# Shaping a minibinder for a grass disease resistance protein

The target is a disease resistance N-terminal domain-containing protein from Poaceae.

Target sequence: MEKFLVSAATGALNPVLEKLAAVLGDEDKCFKGMRGEVKSLTEELGAMHAFLKKMSEEESPDTQDRAWIKEVLEFSYDIEDSLDDFMIRVDDKSTKPDNFINKCKNLITKTMNHSRIAKAIQYLKAQVKEVG

Starting binder: SKEKKEKIIEYLEEAIEKYPRSDFTLELYEVVDNLKDDKEYVFEILKALAKKYPKYGKYFIHAIKQVFGEEAAEELEEELEEIAAEQ

Backbone model:
């Protein structure tokens, strides 16, 4: 069971990141006030994904890490479902906040409750910046 | 065997219906890894499940990718698309 936990979570999060990038590239669905938020969520979840990939190259995760990794796995499925619902919607516009954004924020909030992991992820996030 | 195959399918059906997708996914990986010596047998099981649970196809594809690699995952994905087209 536990030997697949990291790879399962990594695999579940990867399509979420791909679909978030697709939303960013779709000007008809990614409205102006929304784009910055989706980009920020993509960066947050991308840092989580990078951390998971590092864990897959290391020893088995400890008990606190396993709890967080399972949360990533569970939330990633819910986020992907919400993204799928958003992407298949046929109406031209929606001004309402979308369920996938709230679910991404919930995962980020859950991650911050794992203080050691949250610090490691914030460090990885800080490595991603552009020279302006 | 045919009887063993039906028992594995029933076990995974119960896991789909009783547990969160996270728990199902971990159990699925364990089952696929335990049967990794016979890829075609695993494909038969997963295709039977996909007929009844078409939304679970993506989890099956990911488990195959993890245990058998990308080429096998692409093979399963094509077979699952054929099944969806027949339904």
């Amino acid at each position: 069971m536990e030997k697949f936990l990291v790879s399962a979570a990594t695999g579940a999060l990867n399509p979420v990141l791909e679909k978030l990038a697709a939303v960013l590239g779709d000007e008809d669905k990614c409205f102006k006030g929304m784009r910055g938020e989706v980009k920020s969520l993509t960066e947050e979840l991308g840092a989580m994904h990078a951390f998971l990939k590092k864990m897959s190259e290391e020893e088995s995760p400890d008990t606190q890490d396993r709890a967080w990794i399972k949360e990533v796995l569970e939330f990633s499925y819910d986020i992907e479902d919400s993204l799928d619902d958003f992407m298949i919607r046929v109406d031209d516009k929606s001004t309402k906040p979308d369920n996938f954004i709230n679910k991404c924020k919930n995962l980020i909030t859950k991650t911050m409750n794992h203080s050691r992991i949250a610090k490691a992820i914030q460090y990885l996030k800080a490595q991603v910046k552009e020279v302006g | 065997s045919k009887e063993k195959k039906e028992k594995i399918i029933e076990y995974l059906e119960e896991a789909i219906e009783k547990y969160p997708r996270s728990d199902f996914t971990l159990e699925l990986y364990e089952v696929v890894d335990n049967l990794k010596d016979d890829k075609e047998y695993v494909f038969e099981i997963l295709k039977a499940l996909a007929k009844k649970y078409p939304k679970y196809g993506k989890y099956f594809i990911h488990a195959i990718k993890q245990v058998f690699g990308e080429e096998a995952a692409e093979e399963l994905e094509e077979e699952l698309e054929e099944i969806a087209a027949e339904q």

Nothing here was measured: all structures and binding effects are computed predictions.

## 1. Positions 26 and 58

Q: Binder L26 rests against target F4, L5 and L73, while binder K58 forms salt bridges with target E80 and D81. Suppose we swap L to Y at position 26 and K to H at position 58. Would that upgrade binding?

A: No, a large predicted downgrade, with no reliable placement on the target. Tyrosine may crowd the hydrophobic patch, and mostly neutral histidine is a weaker partner for acids. The starting design remains the baseline.

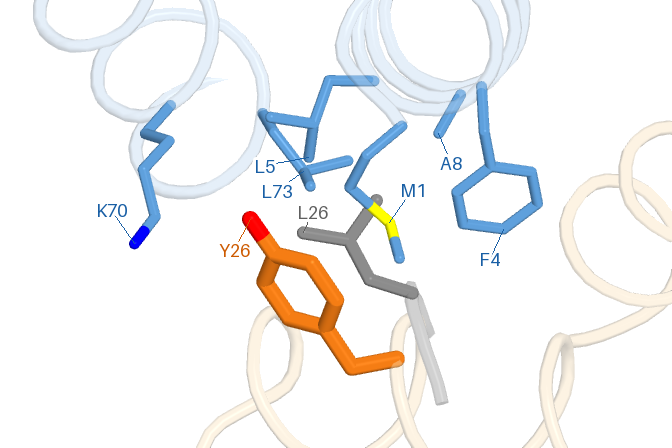
L to Y at position 26 (old side chain gray, new orange), with target F4, L5 and L73 in blue. The close-ups each come from a single predicted structure, whose polar contacts are dashed; only those that persist from model to model count as bonds in the text.

## 2. Positions 25, 29, 30 and 58

Q: Binder T25 hydrogen-bonds to target Y77, Y29 touches F4 and A8, E30 bonds to M1's backbone, and K58 pairs with E80 and D81. Following T to R at position 25, Y to F at 29, E to T at 30 and K to I at 58, how does binding compare with the baseline?

A: It is predicted to be far worse, and the variant is dropped. Its docking is uncertain. A bulky arginine or the lost charge at 58 could be responsible.

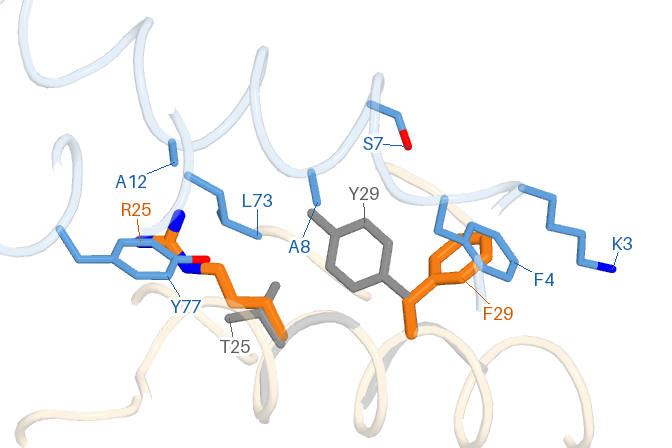
T to R at 25 and Y to F at 29, laid onto the earlier pose near target F4, A8 and Y77.

## 3. Positions 21, 23, 30 and 59

Q: Binder R21 forms salt bridges with target D78 and D81, and D23 with K70. E30 bonds to M1, and Y59 leans on Y77. Do R to M at position 21, D to G at 23, E to S at 30 and Y to E at 59 improve, impair or maintain binding?

A: They likely impair it greatly, so the baseline stays. No convincing complex emerges, perhaps because complementary charges vanish and a glutamate arrives near an acidic surface.

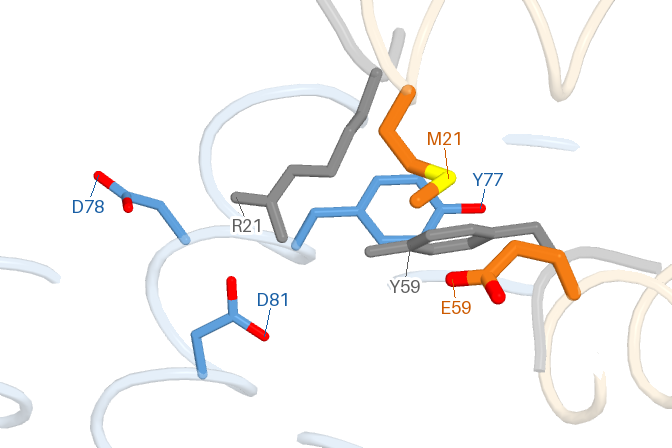
R to M at 21 and Y to E at 59, with target Y77, D78 and D81.

## 4. Positions 21, 25, 30 and 66

Q: Binder R21 and T25 both meet target Y77, E30 reaches M1, and Q66 grazes S7. Statement: R to F at position 21, T to E at 25, E to I at 30 and Q to D at 66 would impair recognition. True?

A: True, severely so in the prediction, and none is kept. The binding mode is unresolved. Removing arginine while adding acids plausibly clashes with the negative charge around target D78 and D81.

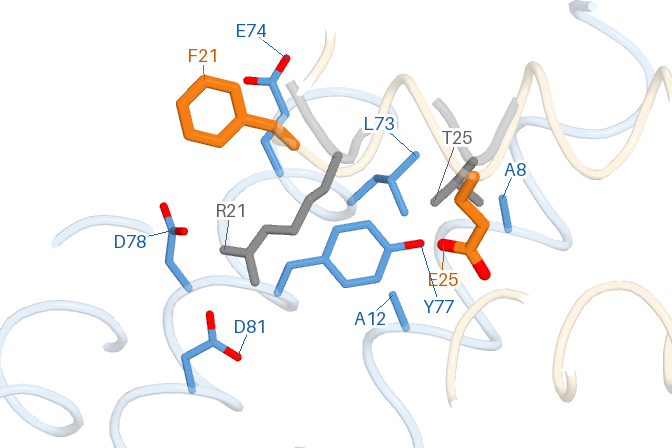
R to F at 21 and T to E at 25, laid onto the earlier pose near target Y77, D78 and D81.

## 5. Positions 21 and 22

Q: Binder R21 pairs with target D78 and D81, while S22 touches L73 and hydrogen-bonds to E74. Would R to K at position 21 and S to Q at 22 be an upgrade?

A: No, a steep predicted downgrade without a trustworthy pose, so both are discarded. Lysine keeps the charge but lacks arginine's broad hydrogen-bonding head, and glutamine may be too long.

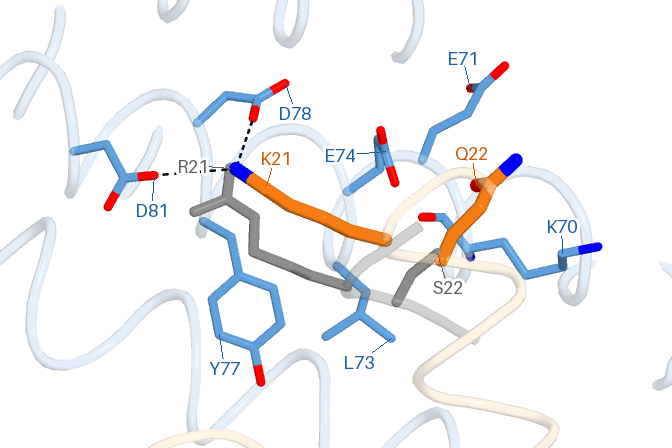
R to K at 21 and S to Q at 22, with target L73, E74, D78 and D81.

## 6. Positions 21 and 30

Q: Binder R21 engages target Y77, D78 and D81, and E30 bonds to M1. After R to I at position 21 and E to Y at 30, how does binding compare?

A: It is predicted to be much worse, and the baseline holds. The model cannot place this variant confidently. Isoleucine offers the acids no partner, though tyrosine may share the blame.

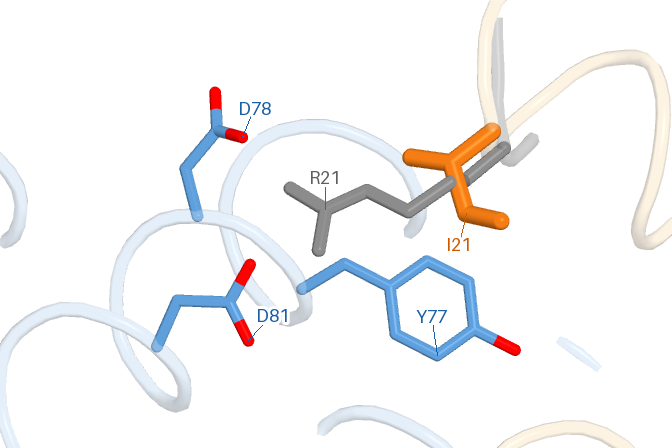
R to I at 21, with target Y77, D78 and D81.

## 7. Positions 27 and 59

Q: Binder E27 skims target M1, and Y59 lies against Y77. Estimate whether E to F at position 27 and Y to K at 59 improve, impair or maintain binding.

A: They likely impair it and are not retained. F27 makes no lasting contact, while K59 still touches target Y77. Binder L26 loses target L73, and binder K58 loses D81 and nears the like-charged K19, suggesting a less favorable fit.

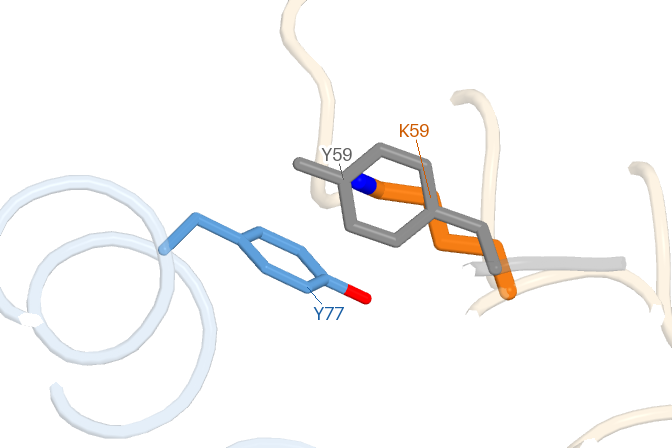
Y to K at 59, with target Y77.

## 8. Positions 29 and 66

Q: Binder Y29 covers target F4 and A8, and Q66 brushes S7. Statement: Y to R at position 29 and Q to S at 66 would impair recognition. True?

A: True, predicted recognition declines, so the baseline stands. The pose is uncertain, but a flexible, charged arginine probably suits this nonpolar patch less than a ring does.

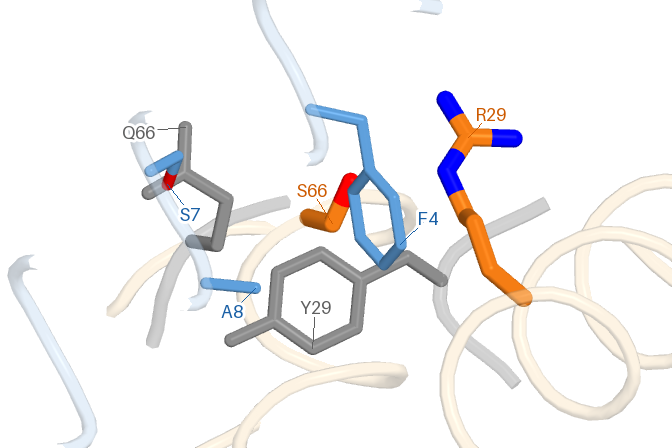
Y to R at 29 and Q to S at 66, with target F4, S7 and A8.

## 9. Positions 22, 25, 33 and 66

Q: Binder S22 and T25 hydrogen-bond to target E74 and Y77 respectively, D33 pairs with K3 and touches F4, and Q66 grazes S7. Suppose we introduce S to G at position 22, T to V at 25, D to F at 33 and Q to T at 66. An upgrade?

A: No, more of a wash in the prediction, and the baseline is unchanged. G22 bonds to target E74 through its own backbone, V25 still touches Y77, F33 meets F4 and S7, and T66 skims S7 and G11. The lost polar contacts seem dispensable, or offset by new packing.

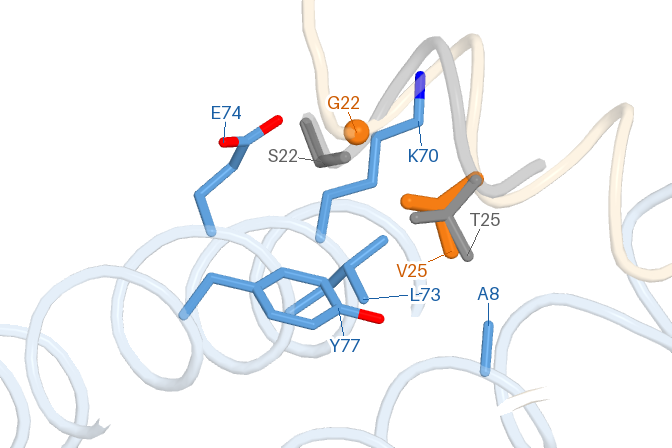
S to G at 22 and T to V at 25, with target L73, E74 and Y77.

## 10. Positions 27 and 62

Q: Binder E27 and H62 make only glancing contact with target M1 and G11, respectively. Following E to R at position 27 and H to N at 62, how does binding compare?

A: It is predicted to be better, making this the new baseline. R27 settles against target M1, and N62 lightly touches G11 and P15. Binder T25 gains target A8 and Y29 gains S7, though D33 loses its salt bridge to K3. Closer seating against the target's first helix may explain the gain.

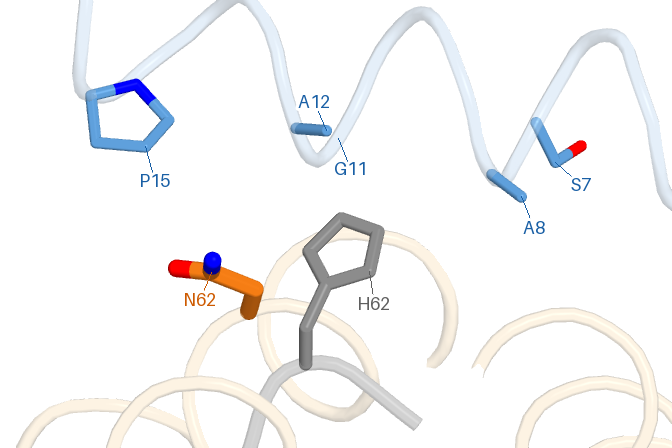
H to N at 62, with target G11, A12 and P15.

## 11. Positions 50, 68, 73 and 78

Q: Binder A50, F68, A73 and E78, in its third to fifth helices, have no persistent target contact. Do A to F at position 50, F to L at 68, A to G at 73 and E to K at 78 improve, impair or maintain binding?

A: They likely improve it, and all join the baseline. None of the new residues engages the target, and binder T25 loses target A8, so contacts do not explain the result. An effect on the binder's own fold is possible.

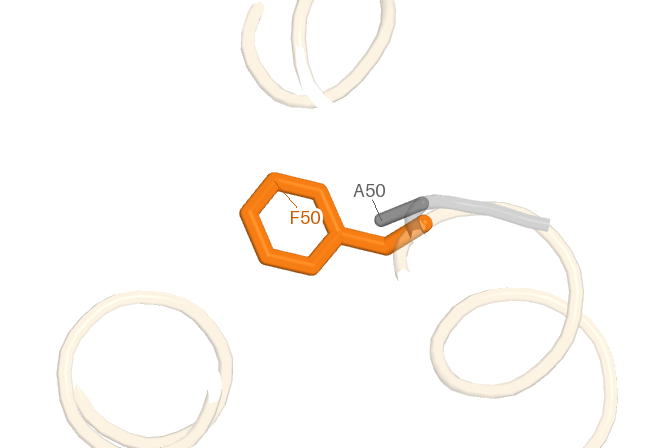
A to F at 50, with no target residue close enough to draw.

## 12. Positions 22 and 25

Q: Binder S22 touches target L73 and hydrogen-bonds to E74, while T25 bonds to Y77. Statement: S to N at position 22 and T to I at 25 would impair recognition. True?

A: Not true; predicted recognition improves, and both are carried forward. N22 bonds to target K70's backbone while touching L73 and E74, and I25 nestles against L73 and Y77. Binder R21 shifts from target Y77 and D81 toward E74, N62 bonds to G11's backbone, and D23 releases K70. Fuller hydrophobic packing and backbone hydrogen bonds plausibly outweigh the lost salt bridges.

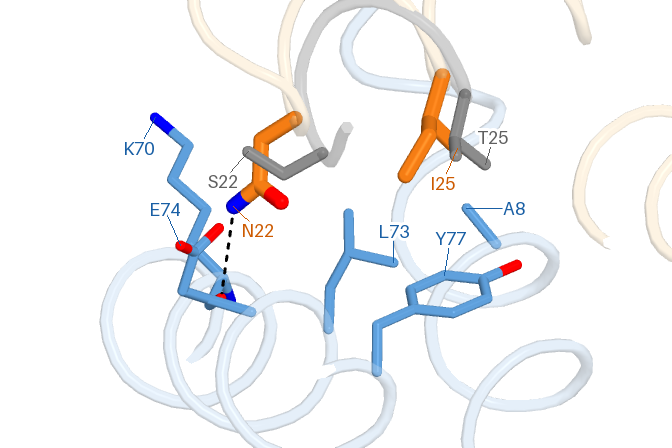
S to N at 22 and T to I at 25, with target K70, L73, E74 and Y77.

## 13. Positions 21, 22, 26 and 30

Q: Binder R21 now pairs with target E74 and D78, N22 bonds to K70, L26 touches F4 and L5, and E30 touches F4. Would R to K at position 21, N to H at 22, L to S at 26 and E to Y at 30 be an upgrade?

A: No, a major predicted downgrade, which is set aside. H22 hydrogen-bonds to target E74, but K21 touches E74 without salt bridges, S26 reaches only M1, and Y30 loses steady contact. Both electrostatic and hydrophobic anchoring appear weakened.

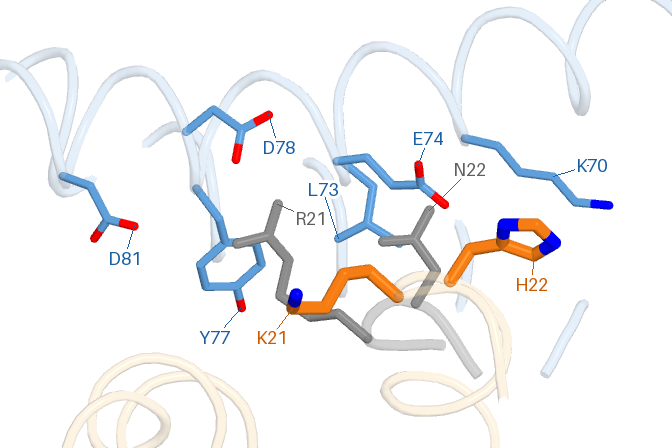
R to K at 21 and N to H at 22, with target K70, E74 and D78.

## 14. Positions 29 and 59

Q: Binder Y29 spans target F4, S7 and A8, and Y59 touches Y77. After Y to H at position 29 and Y to L at 59, how does binding compare?

A: It is predicted to be comparable, so the baseline stays. H29 keeps target F4 and A8, and L59 keeps Y77. A smaller ring and an aliphatic side chain apparently preserve enough packing.

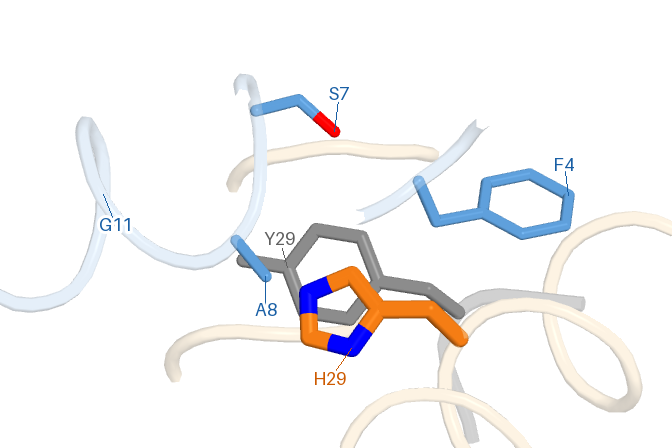
Y to H at 29, with target F4, S7 and A8.

## 15. Positions 22 and 62

Q: Binder N22 hydrogen-bonds to target K70's backbone, and N62 to G11's backbone and Y77. Estimate whether N to S at position 22 and N to R at 62 improve, impair or maintain binding.

A: They likely impair it sharply and are rejected. S22 bonds to target E74 instead. R62 touches P15 and pairs with E80 but approaches the positive K19, while binder L26 loses target F4. Serine served in earlier baselines, so the bulky arginine is the likelier cause, though it is not tested alone.

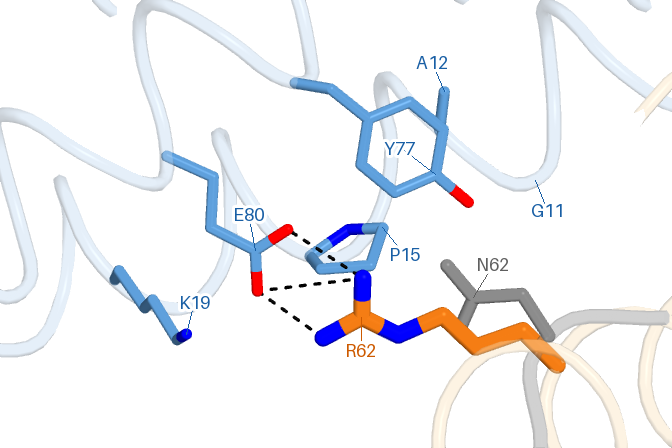
N to R at 62, with target G11, P15, K19 and E80.

## 16. Positions 26, 29, 30 and 66

Q: Binder L26, Y29 and E30 surround target F4, and Q66 touches G11. Statement: L to Y at position 26, Y to W at 29, E to M at 30 and Q to Y at 66 would impair recognition. True?

A: True, the predicted loss is large, and the baseline is retained. No dependable pose appears. Larger rings may overcrowd the face of the target's first helix.

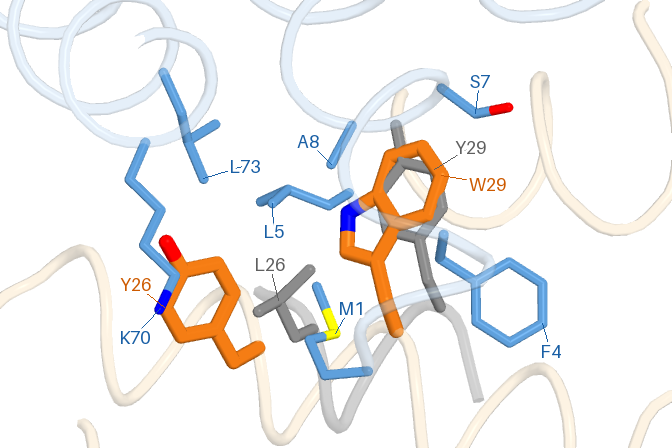
L to Y at 26 and Y to W at 29, with target F4, L5 and A8.

## What this target wants

The best design is variant 12, which includes the substitutions from variants 10 and 11. It has a confidently modelled interface and is predicted to bind far better than the start.

Final binder: SKEKKEKIIEYLEEAIEKYPRNDFILRLYEVVDNLKDDKEYVFEILKALFKKYPKYGKYFINAIKQVLGEEAGEELEKELEEIAAEQ

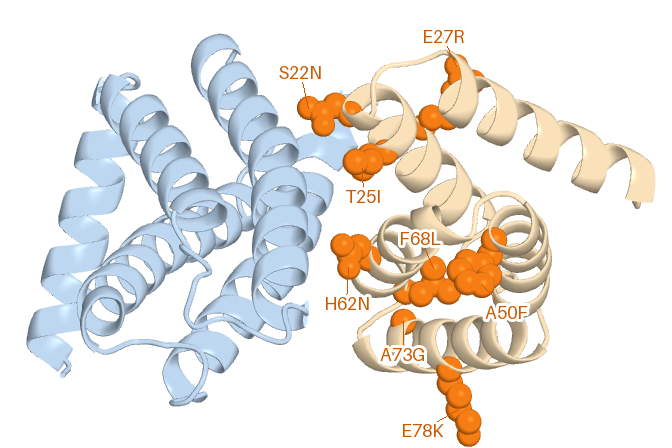
The final complex, target pale blue and binder pale orange, with side chains changed from the start as orange spheres.

The predictions favor a hydrophobic center on the binder's second helix: isoleucine at 25 against target L73 and Y77, leucine at 26 against F4 and L5, and a moderate-sized ring at 29 over F4 and A8. Binder R27, E30 and D33 flank it at target M1 and F4, while tyrosine or leucine at 59 covers target Y77.

Around this center, they favor arginine at 21 and lysine at 58 facing target E74, D78 and D81, plus compact asparagines at 22 and 62 that can hydrogen-bond to the target's backbone.

They disfavor replacing binder R21, even with lysine, as well as replacing L26, E30 or K58, putting charges at 25 or 59, or placing arginine at 29 or 62. Every substitution comes with others, so these single-position preferences remain inferences.